Interface review of an antibody Fv against hybrid signal transduction histidine kinase I

The starting design was an antibody Fv modelled across helices, a strand and neighbouring loops of hybrid signal transduction histidine kinase I from Cytophagales, possibly a single domain of that protein. All structures and outcomes here were computed predictions about the interface, not measurements.

Target sequence: MESSLAGVRVLIVDDNTLNLKLFSKLIAKWGAMTATAENGKQAVDMVRQHQENLTPYHVIIMDLQMPVMDGATACRTIREFDQSVVILAASANELLKEEMMLSGFTDCVLKPFDTAQLHEKLIASIT

Starting design: VH: QVQLVQSGAEVKKPGASVKVSCKASGYTFGIVLIHWVRQAPGQGLEWMGYISMSGGNIKYNEKFKGKATMTSDTSASTAYMELSSLRSDDTAVYYCAREVIGETSDTYWGQGTTVTVSS VL: DIVMTQSPSTLSASVGDRVTITCKASQSISDFLAWYQQKPGKAPKLLISDASSLKSGVPSRFSGSGSGTEFTLTISSLQPDDFATYFCQQSYSNPWTFGQGTKLEIK

Predicted starting complex, target first:
């Protein structure tokens, strides 16, 4: 759906460069402005900076297992200063859903990617 | 504007090591990867790995693990590749290439560094 | 590793000809395919990224198409400056892999 995410700022966080490339291309086709980070620390820093600059992200897609700072730790850290941003956990394993909610994630997206699932989750995040 | 400037040609004896540098000037948003690619005389291009100038992640082509060591100095916007225990079949032109991951992808190549290993 | 197979290996053509070089991937690489031009003693020059996106400053006679496993570089009207070796390259997965090259020679 072209332009269904027009005006939406999405941060994509993953240490796997293929995932960053695939998510970025797909989400940009839907009209979103995308940014990328390769670990949780970068993500936290970027979210804080954009909050301070009054250009906050609307949705964050956060991989769980990353070096330096994992996704759960990053999510908890973001929730210390932003209770409202949508944070979607990206996980290969559905068994982590309850743990994801305890960490402050809004919802999850299962890897490997399903285009329809990702689009549905992102649309739900902005409505 | 993006420029990649590599260190100059090197002539080495077998058993020595060499460190090639790649300075990547120019500001950009996004994740910046510096890839290393070699081209032996009369041969095609062969990917050796990358280092992230953004988060420090390193990936090696399995063929070059133990031969190549990639490092960076992010304050100087410079990536390095060290080749150890040089052999004559390490003779090649070594290129760095800058890939930016994000909404649009741009790849720019350095001029190449010729490393000659001869007895 | 994803194998990139180019055809033809050598292509003889005249100025003004339309030429086509193909590149096949051993598995789907979506559109993560680049085309490079290389002249002797020079670094590869990026012509096309993402299968079809012409790099700024590259003449419009160059075009790329394809997705998945099969890709095409087309030069619509050859110029003297176009005689060189051409490589495709996938950036879908590590390691990056390159086609073996197509040498475009003057007839």
């Amino acid at each position: 759906m072209e332009s269904s995410l027009a005006g939406v700022r999405v941060l994509i966080v993953d240490d796997n460069t293929l995932n960053l490339k695939l998510f970025s291309k797909l989400i940009a086709k839907w009209g979103a402005m995308t940014a990328t980070a390769e670990n949780g620390k970068q993500a936290v820093d970027m979210v804080r900076q954009h909050q301070e600059n009054l250009t906050p992200y609307h949705v964050i897609i956060m991989d769980l297992q990353m070096p330096v700072m994992d996704g759960a730790t990053a999510c908890r850290t973001i929730r210390e200063f932003d209770q409202s941003v949508v944070i979607l956990a990206a996980s290969a394993n559905e068994l982590l859903k309850e743990e994801m909610m305890l960490s402050g994630f809004t919802d999850c997206v299962l890897k490997p990617f399903d285009t329809a699932q990702l689009h549905e989750k992102l649309i739900a995040s902005i409505t | 504007q993006v420029q990649l400037v590599q260190s100059g040609a090197e002539v080495k004896k077998p058993g020595a090591s060499v460190k090639v540098s790649c300075k990547a000037s120019g500001y950009t948003f996004g994740i910046v990867l510096i890839h290393w690619v070699r081209q032996a005389p009369g041969q095609g291009l062969e990917w050796m790995g990358y280092i992230s100038m953004s988060g420090g992640n390193i990936k090696y082509n399995e063929k070059f693990k133990g031969k190549a060591t990639m490092t960076s100095d992010t304050s100087a916007s410079t990536a390095y590749m060290e080749l150890s225990s040089l052999r004559s079949d390490d003779t090649a032109v070594y290129y760095c290439a800058r890939e930016v991951i994000g909404e649009t992808s741009d790849t720019y190549w350095g001029q190449g560094t010729t490393v000659t290993v001869s007895s | 590793d994803i194998v990139m197979t180019q055809s033809p290996s050598t292509l003889s053509a005249s100025v003004g000809d339309r030429v086509t070089i193909t590149c096949k991937a051993s598995q789907s690489i979506s559109d993560f395919l680049a085309w490079y031009q290389q002249k002797p003693g020079k670094a590869p020059k990026l012509l096309i990224s993402d299968a079809s996106s012409l790099k700024s400053g590259v003449p419009s006679r160059f075009s790329g198409s394809g997705s998945g496993t099969e890709f095409t570089l087309t030069i619509s009207s050859l110029q003297p400056d176009d005689f060189a070796t051409y490589f495709c390259q996938q950036s879908y997965s590590n390691p990056w892999t390159f086609g073996q090259g197509t040498k475009l020679e003057i007839k």

Numbering is sequential along each chain, and binder residues are marked heavy or light. Target Lys21, on a helix, formed a salt bridge with heavy Glu99 and a hydrogen bond with the backbone of light Ser91, while heavy Ile101 and light Phe32 lay against it. One turn along, target Lys25 paired with light Asp31 and Asp50. In a nearby loop, target Glu38 made hydrogen bonds with heavy Ser52, Asn57 and the Gly55 backbone, all in CDR-H2. Each variant was compared with its parent, the best design up to that point.

Heavy E99R, in CDR-H3, was predicted to bind far worse. The glutamate had paired with target Lys21, and with arginine the complex could not be placed reliably. Reversing the charge probably turned an attraction into a repulsion.

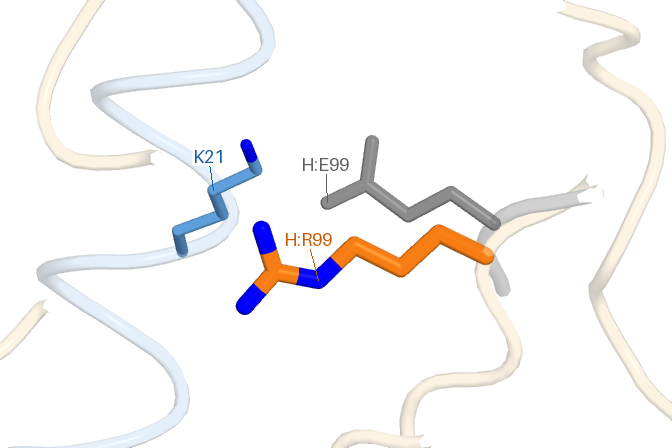
Heavy E99R is overlaid on the parent's pose near target Lys21, with the old side chain gray, the new one orange and the target blue. Dashes in these pictures mark polar contacts in a single prediction; only those that persist from model to model count as bonds in the text.

Heavy I31R with heavy S52G was computed to be unfavorable. In CDR-H1, the isoleucine had rested on target Thr36, Ala37 and Glu38, whereas arginine reached target Gln42 and Met46, hydrogen bonding to the former. Glycine gave up the serine's bond to target Glu38, and heavy Gly55 lost its own. New packing of heavy Phe29 along target Met33 to Ala35 evidently did not compensate, though neither swap could be blamed alone.

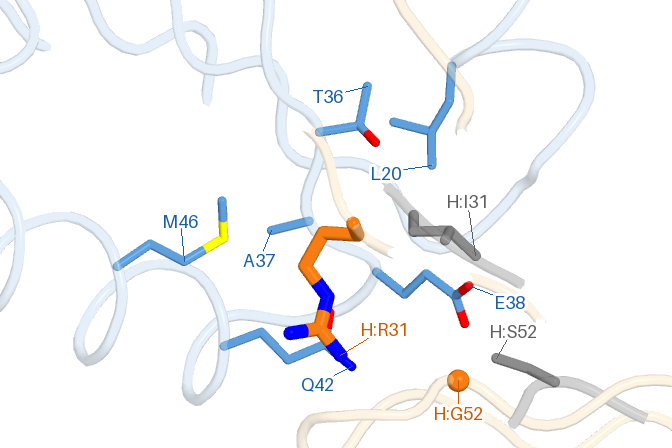
Heavy I31R and S52G are shown with target Thr36, Glu38, Gln42 and Met46.

Heavy G55H underperformed in silico by a wide margin. Histidine replaced the glycine's backbone bond to target Glu38 with hydrogen bonds to target Glu38 and Gln42, and also leaned on the glutamate. These contacts did not explain the loss; the loop may have needed a backbone shape that glycine adopts more easily.

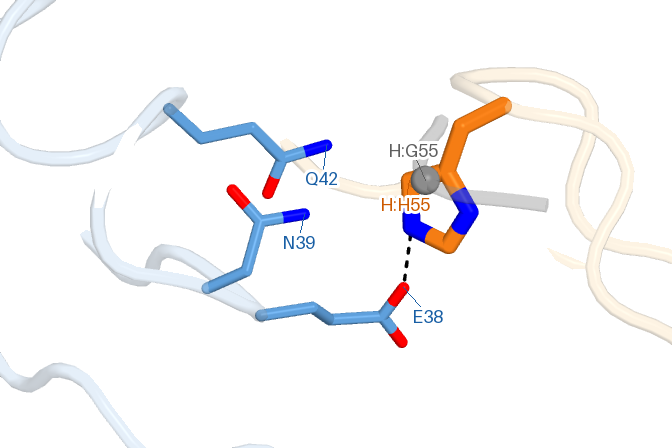
Heavy G55H is shown with target Glu38, Asn39 and Gln42.

Heavy G56K, next along CDR-H2, was expected to be a much weaker binder. Glycine had only grazed target Glu38. Although lysine might seem a natural partner for that acid, the variant gave no dependable binding arrangement, leaving the cause unclear.

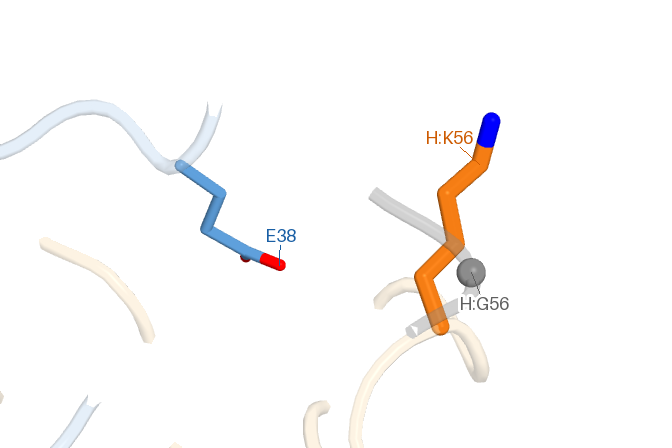
Heavy G56K is shown with target Glu38.

Light S91Q, in CDR-L3, left predicted binding about the same. Both residues bonded to target Lys21 through the backbone, which probably made the side chain matter little.

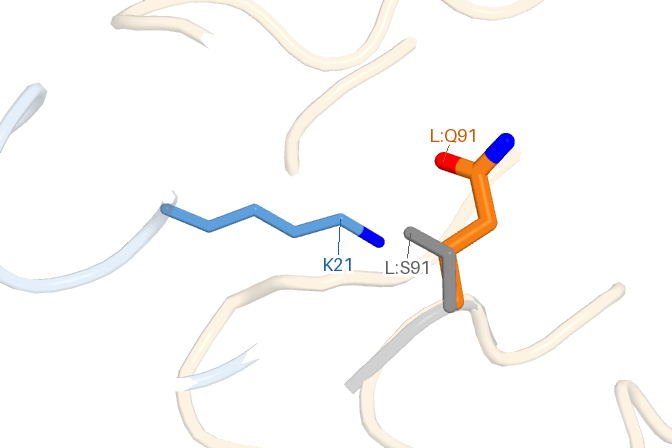
Light S91Q is shown with target Lys21.

Heavy I31V with light Y92I was predicted to bind better, and this variant became the parent. The smaller valine kept the packing on target Thr36, Ala37 and Glu38, added target Leu20, and formed a backbone-to-backbone hydrogen bond with the threonine. Heavy Phe29 and Gly30 also picked up target Gln49 and Gln42, respectively. In CDR-L3, isoleucine only brushed target Leu18, where tyrosine had packed. The contacts suggested a closer fit of CDR-H1 against the target strand, but the swaps were never tested separately.

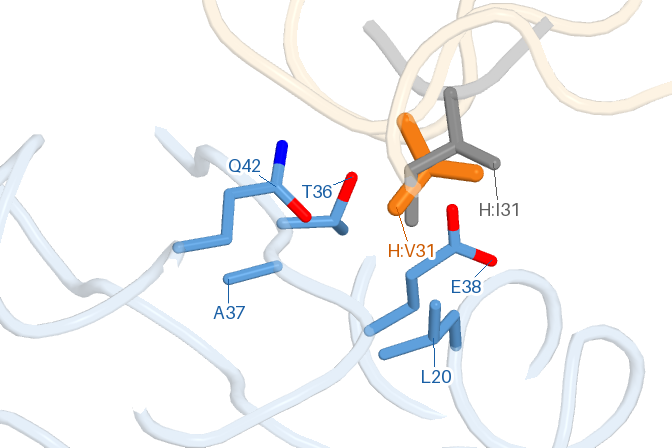
Heavy I31V is shown with target Leu20, Thr36, Ala37, Glu38 and Gln42.

Heavy N57R with heavy G102H was computed to be roughly neutral. Arginine turned the asparagine's hydrogen bond with target Glu38 into a salt bridge and reached the backbone of target Asp15. In CDR-H3, histidine lost the glycine's backbone bond to target Thr34 and merely skimmed that residue and target Ser24, while heavy Glu103 gained contacts with target Ala28 and Thr34. Gains and losses may have cancelled, and neither swap was kept.

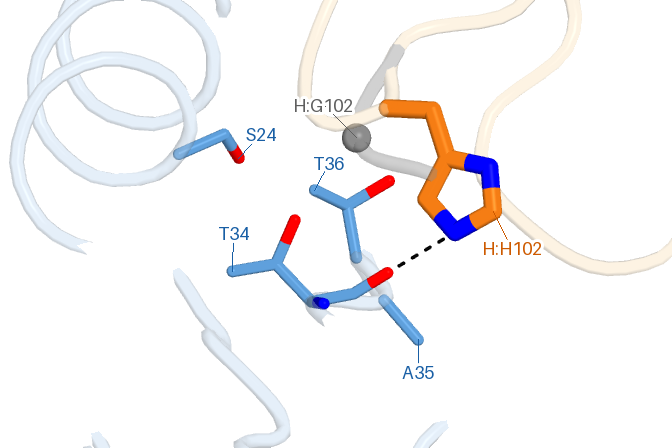
Heavy G102H is shown with target Ser24, Thr34, Ala35 and Thr36.

Heavy G56Y was predicted to boost binding and was carried forward. Where glycine had hardly met target Glu38, tyrosine lay against the target loop residues Glu38, Asn39 and Val68. Heavy Leu33 and Asn57 also settled onto target Thr17, although the recently gained contacts of heavy Phe29 and Gly30 disappeared, as did the bond from heavy Gly55 to target Glu38. Given the lysine result, size alone seemed insufficient, and a flat ring probably suited this surface better than a flexible, charged chain.

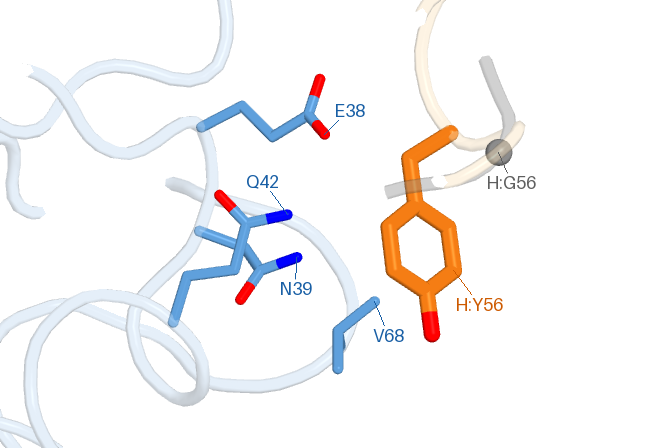
Heavy G56Y is shown with target Glu38, Asn39, Gln42 and Val68.

Light S93F performed about like its new parent in silico. Neither residue at this CDR-L3 position held a lasting contact with the target. Neighbouring light Ile92 gained packing on target Leu18 and Lys21, without evident benefit.

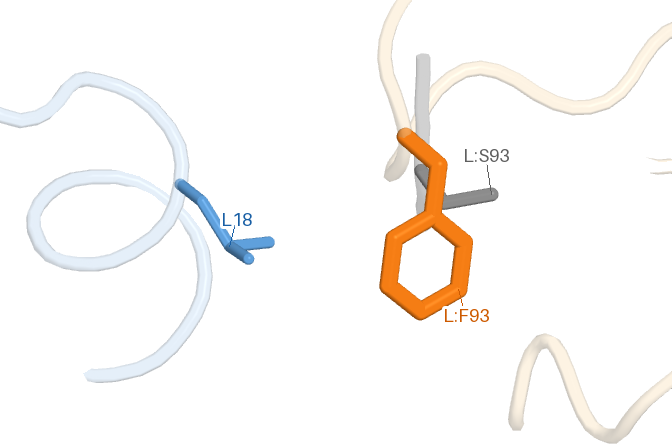
Light S93F is shown with target Leu18.

Heavy S52E was predicted to diminish binding sharply. Serine had hydrogen bonded to target Glu38, whereas glutamate set a second negative charge beside it, and heavy Asn57 came away from target Thr17. Repulsion in place of a hydrogen bond was the likely cause.

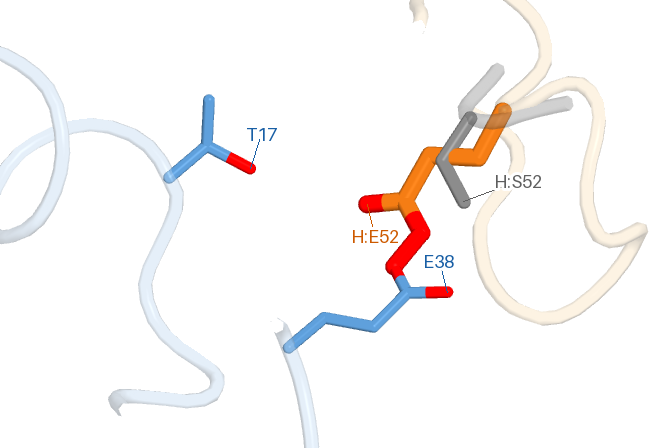
Heavy S52E is shown with target Thr17 and Glu38.

Light F32Y with light S91D was expected to bind about as well as the parent. In CDR-L1, tyrosine covered target Lys21, Leu22 and Lys25 just as phenylalanine had. Aspartate kept the backbone bond to target Lys21 and added a salt bridge, perhaps of little value because that lysine already had heavy Glu99 as a partner.

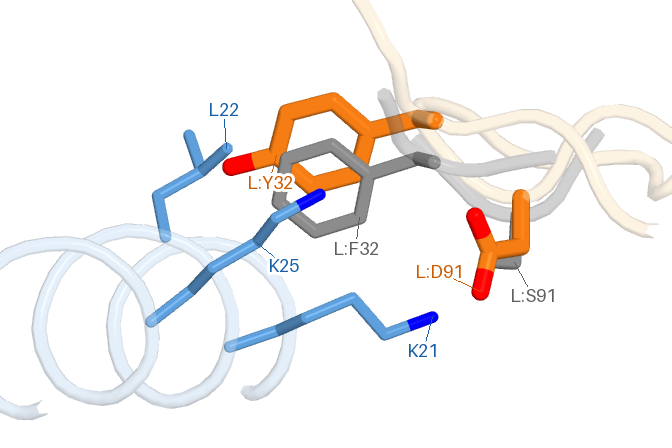
Light F32Y and S91D are shown with target Lys21, Leu22 and Lys25.

Light S91D alone was also computed to be neutral. The backbone bond to target Lys21 persisted, but this time no salt bridge appeared. Together, the two variants suggested that the bridge was marginal and that tyrosine was simply tolerated at light position 32.

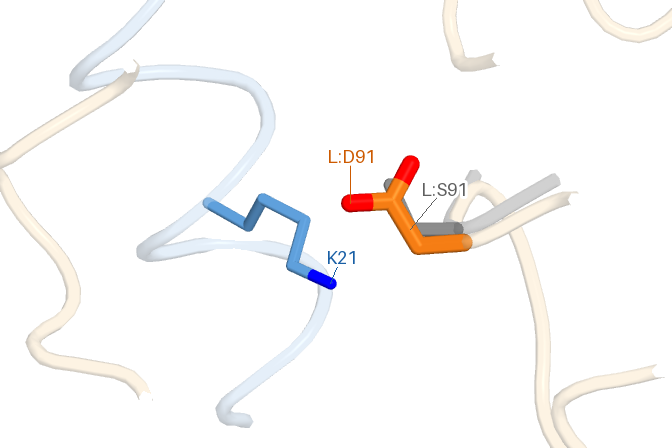
Light S91D is shown with target Lys21.

Heavy G30L, in CDR-H1, made no appreciable difference to predicted binding. Glycine had made only glancing contact with target Thr36, while leucine rested on target Ala35 and heavy Phe29 regained target Gln49. Extra packing here apparently counted for little.

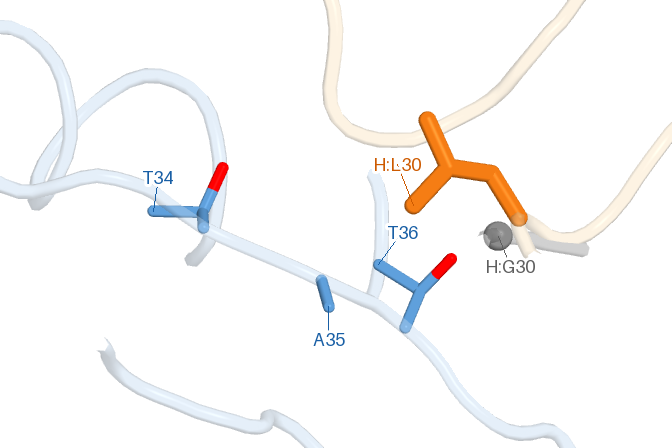
Heavy G30L is shown with target Thr34, Ala35 and Thr36.

Light N94D roughly matched the parent in silico. Neither asparagine nor aspartate engaged the target consistently from this CDR-L3 position, so the new charge presumably had no partner.

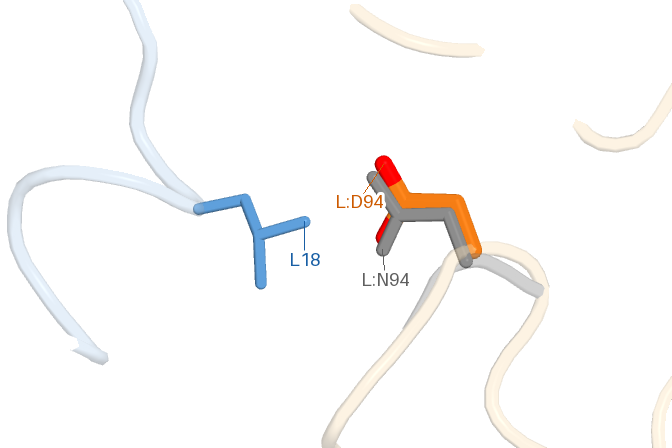
Light N94D is shown with target Leu18.

Heavy T104E likewise left computed binding essentially unchanged. Despite its place in CDR-H3, the position had no stable contact with the target before or after the swap.

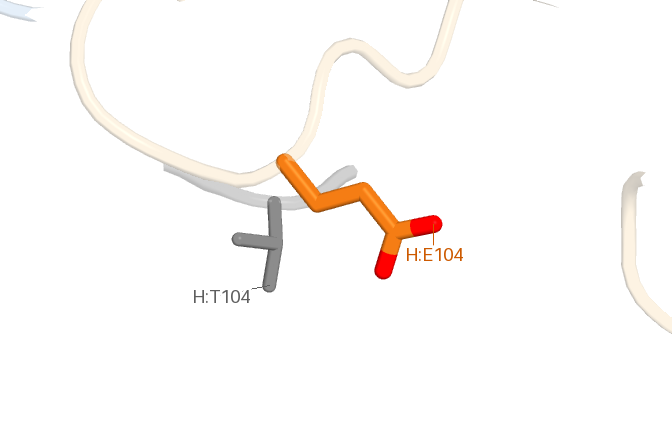
Heavy T104E is shown with no target residue near enough to draw.

Heavy L33T with light F32Q was predicted to bind worse. In CDR-H1, threonine lost the leucine's packing on target Thr17. Glutamine exchanged the ring's coverage of target Lys21, Leu22 and Lys25 for a hydrogen bond to the last of these, which also lost its salt bridge with light Asp31. Both swaps removed nonpolar surface from the same target helix, a plausible cause, though their separate shares were unknown.

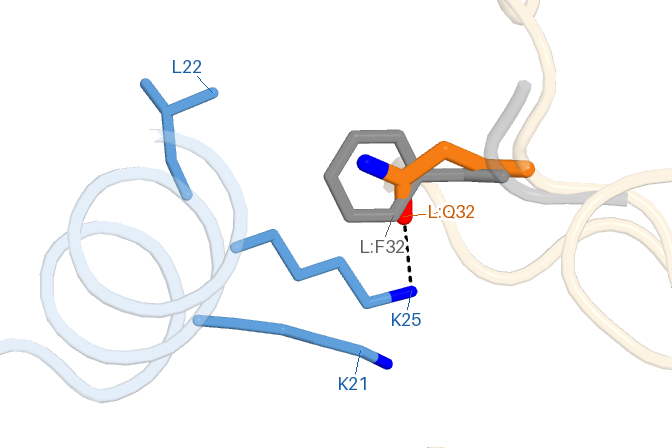
Light F32Q is shown with target Lys21, Leu22 and Lys25.

The best design overall carried heavy I31V, heavy G56Y and light Y92I. It was expected to be a stronger binder than the starting design, and its interface was modelled with confidence.

Final design: VH: QVQLVQSGAEVKKPGASVKVSCKASGYTFGVVLIHWVRQAPGQGLEWMGYISMSGYNIKYNEKFKGKATMTSDTSASTAYMELSSLRSDDTAVYYCAREVIGETSDTYWGQGTTVTVSS VL: DIVMTQSPSTLSASVGDRVTITCKASQSISDFLAWYQQKPGKAPKLLISDASSLKSGVPSRFSGSGSGTEFTLTISSLQPDDFATYFCQQSISNPWTFGQGTKLEIK

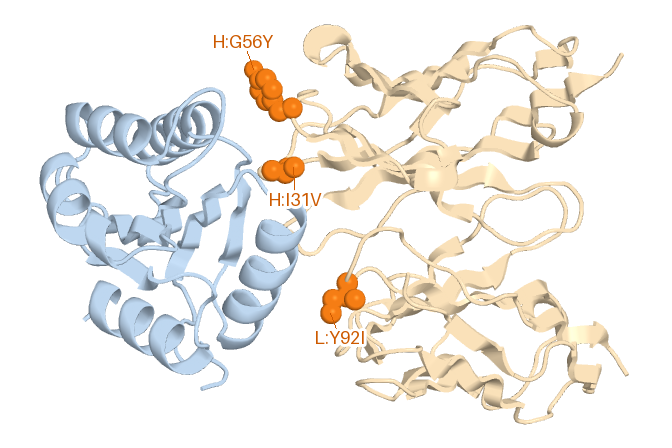
The whole final complex is shown with the target pale blue, the binder pale orange and the side chains changed from the start as orange spheres.

On the target helix bearing Lys21 and Lys25, the predictions favored acids combined with nonpolar packing. Heavy Glu99 and light Asp31 and Asp50 supplied the charges, though only the first was swapped. An aromatic ring at light position 32, either phenylalanine or tyrosine, covered the helix alongside heavy Leu33 and Ile101. Against the target strand, the favored design had a compact valine at heavy position 31, introduced together with light Ile92. Around target Glu38, the predictions favored a small, neutral hydrogen bond donor at heavy position 52, glycine at 55 and tyrosine at 56.

The swaps tried at light positions 91, 93 and 94 and heavy positions 30 and 104 offered no predicted gain. The changes to avoid were like charges facing target Lys21 or Glu38, histidine at heavy position 55 and lysine at heavy position 56. Paired swaps also argued against arginine at heavy position 31 with glycine at 52, and against making the packing residues on the target helix polar.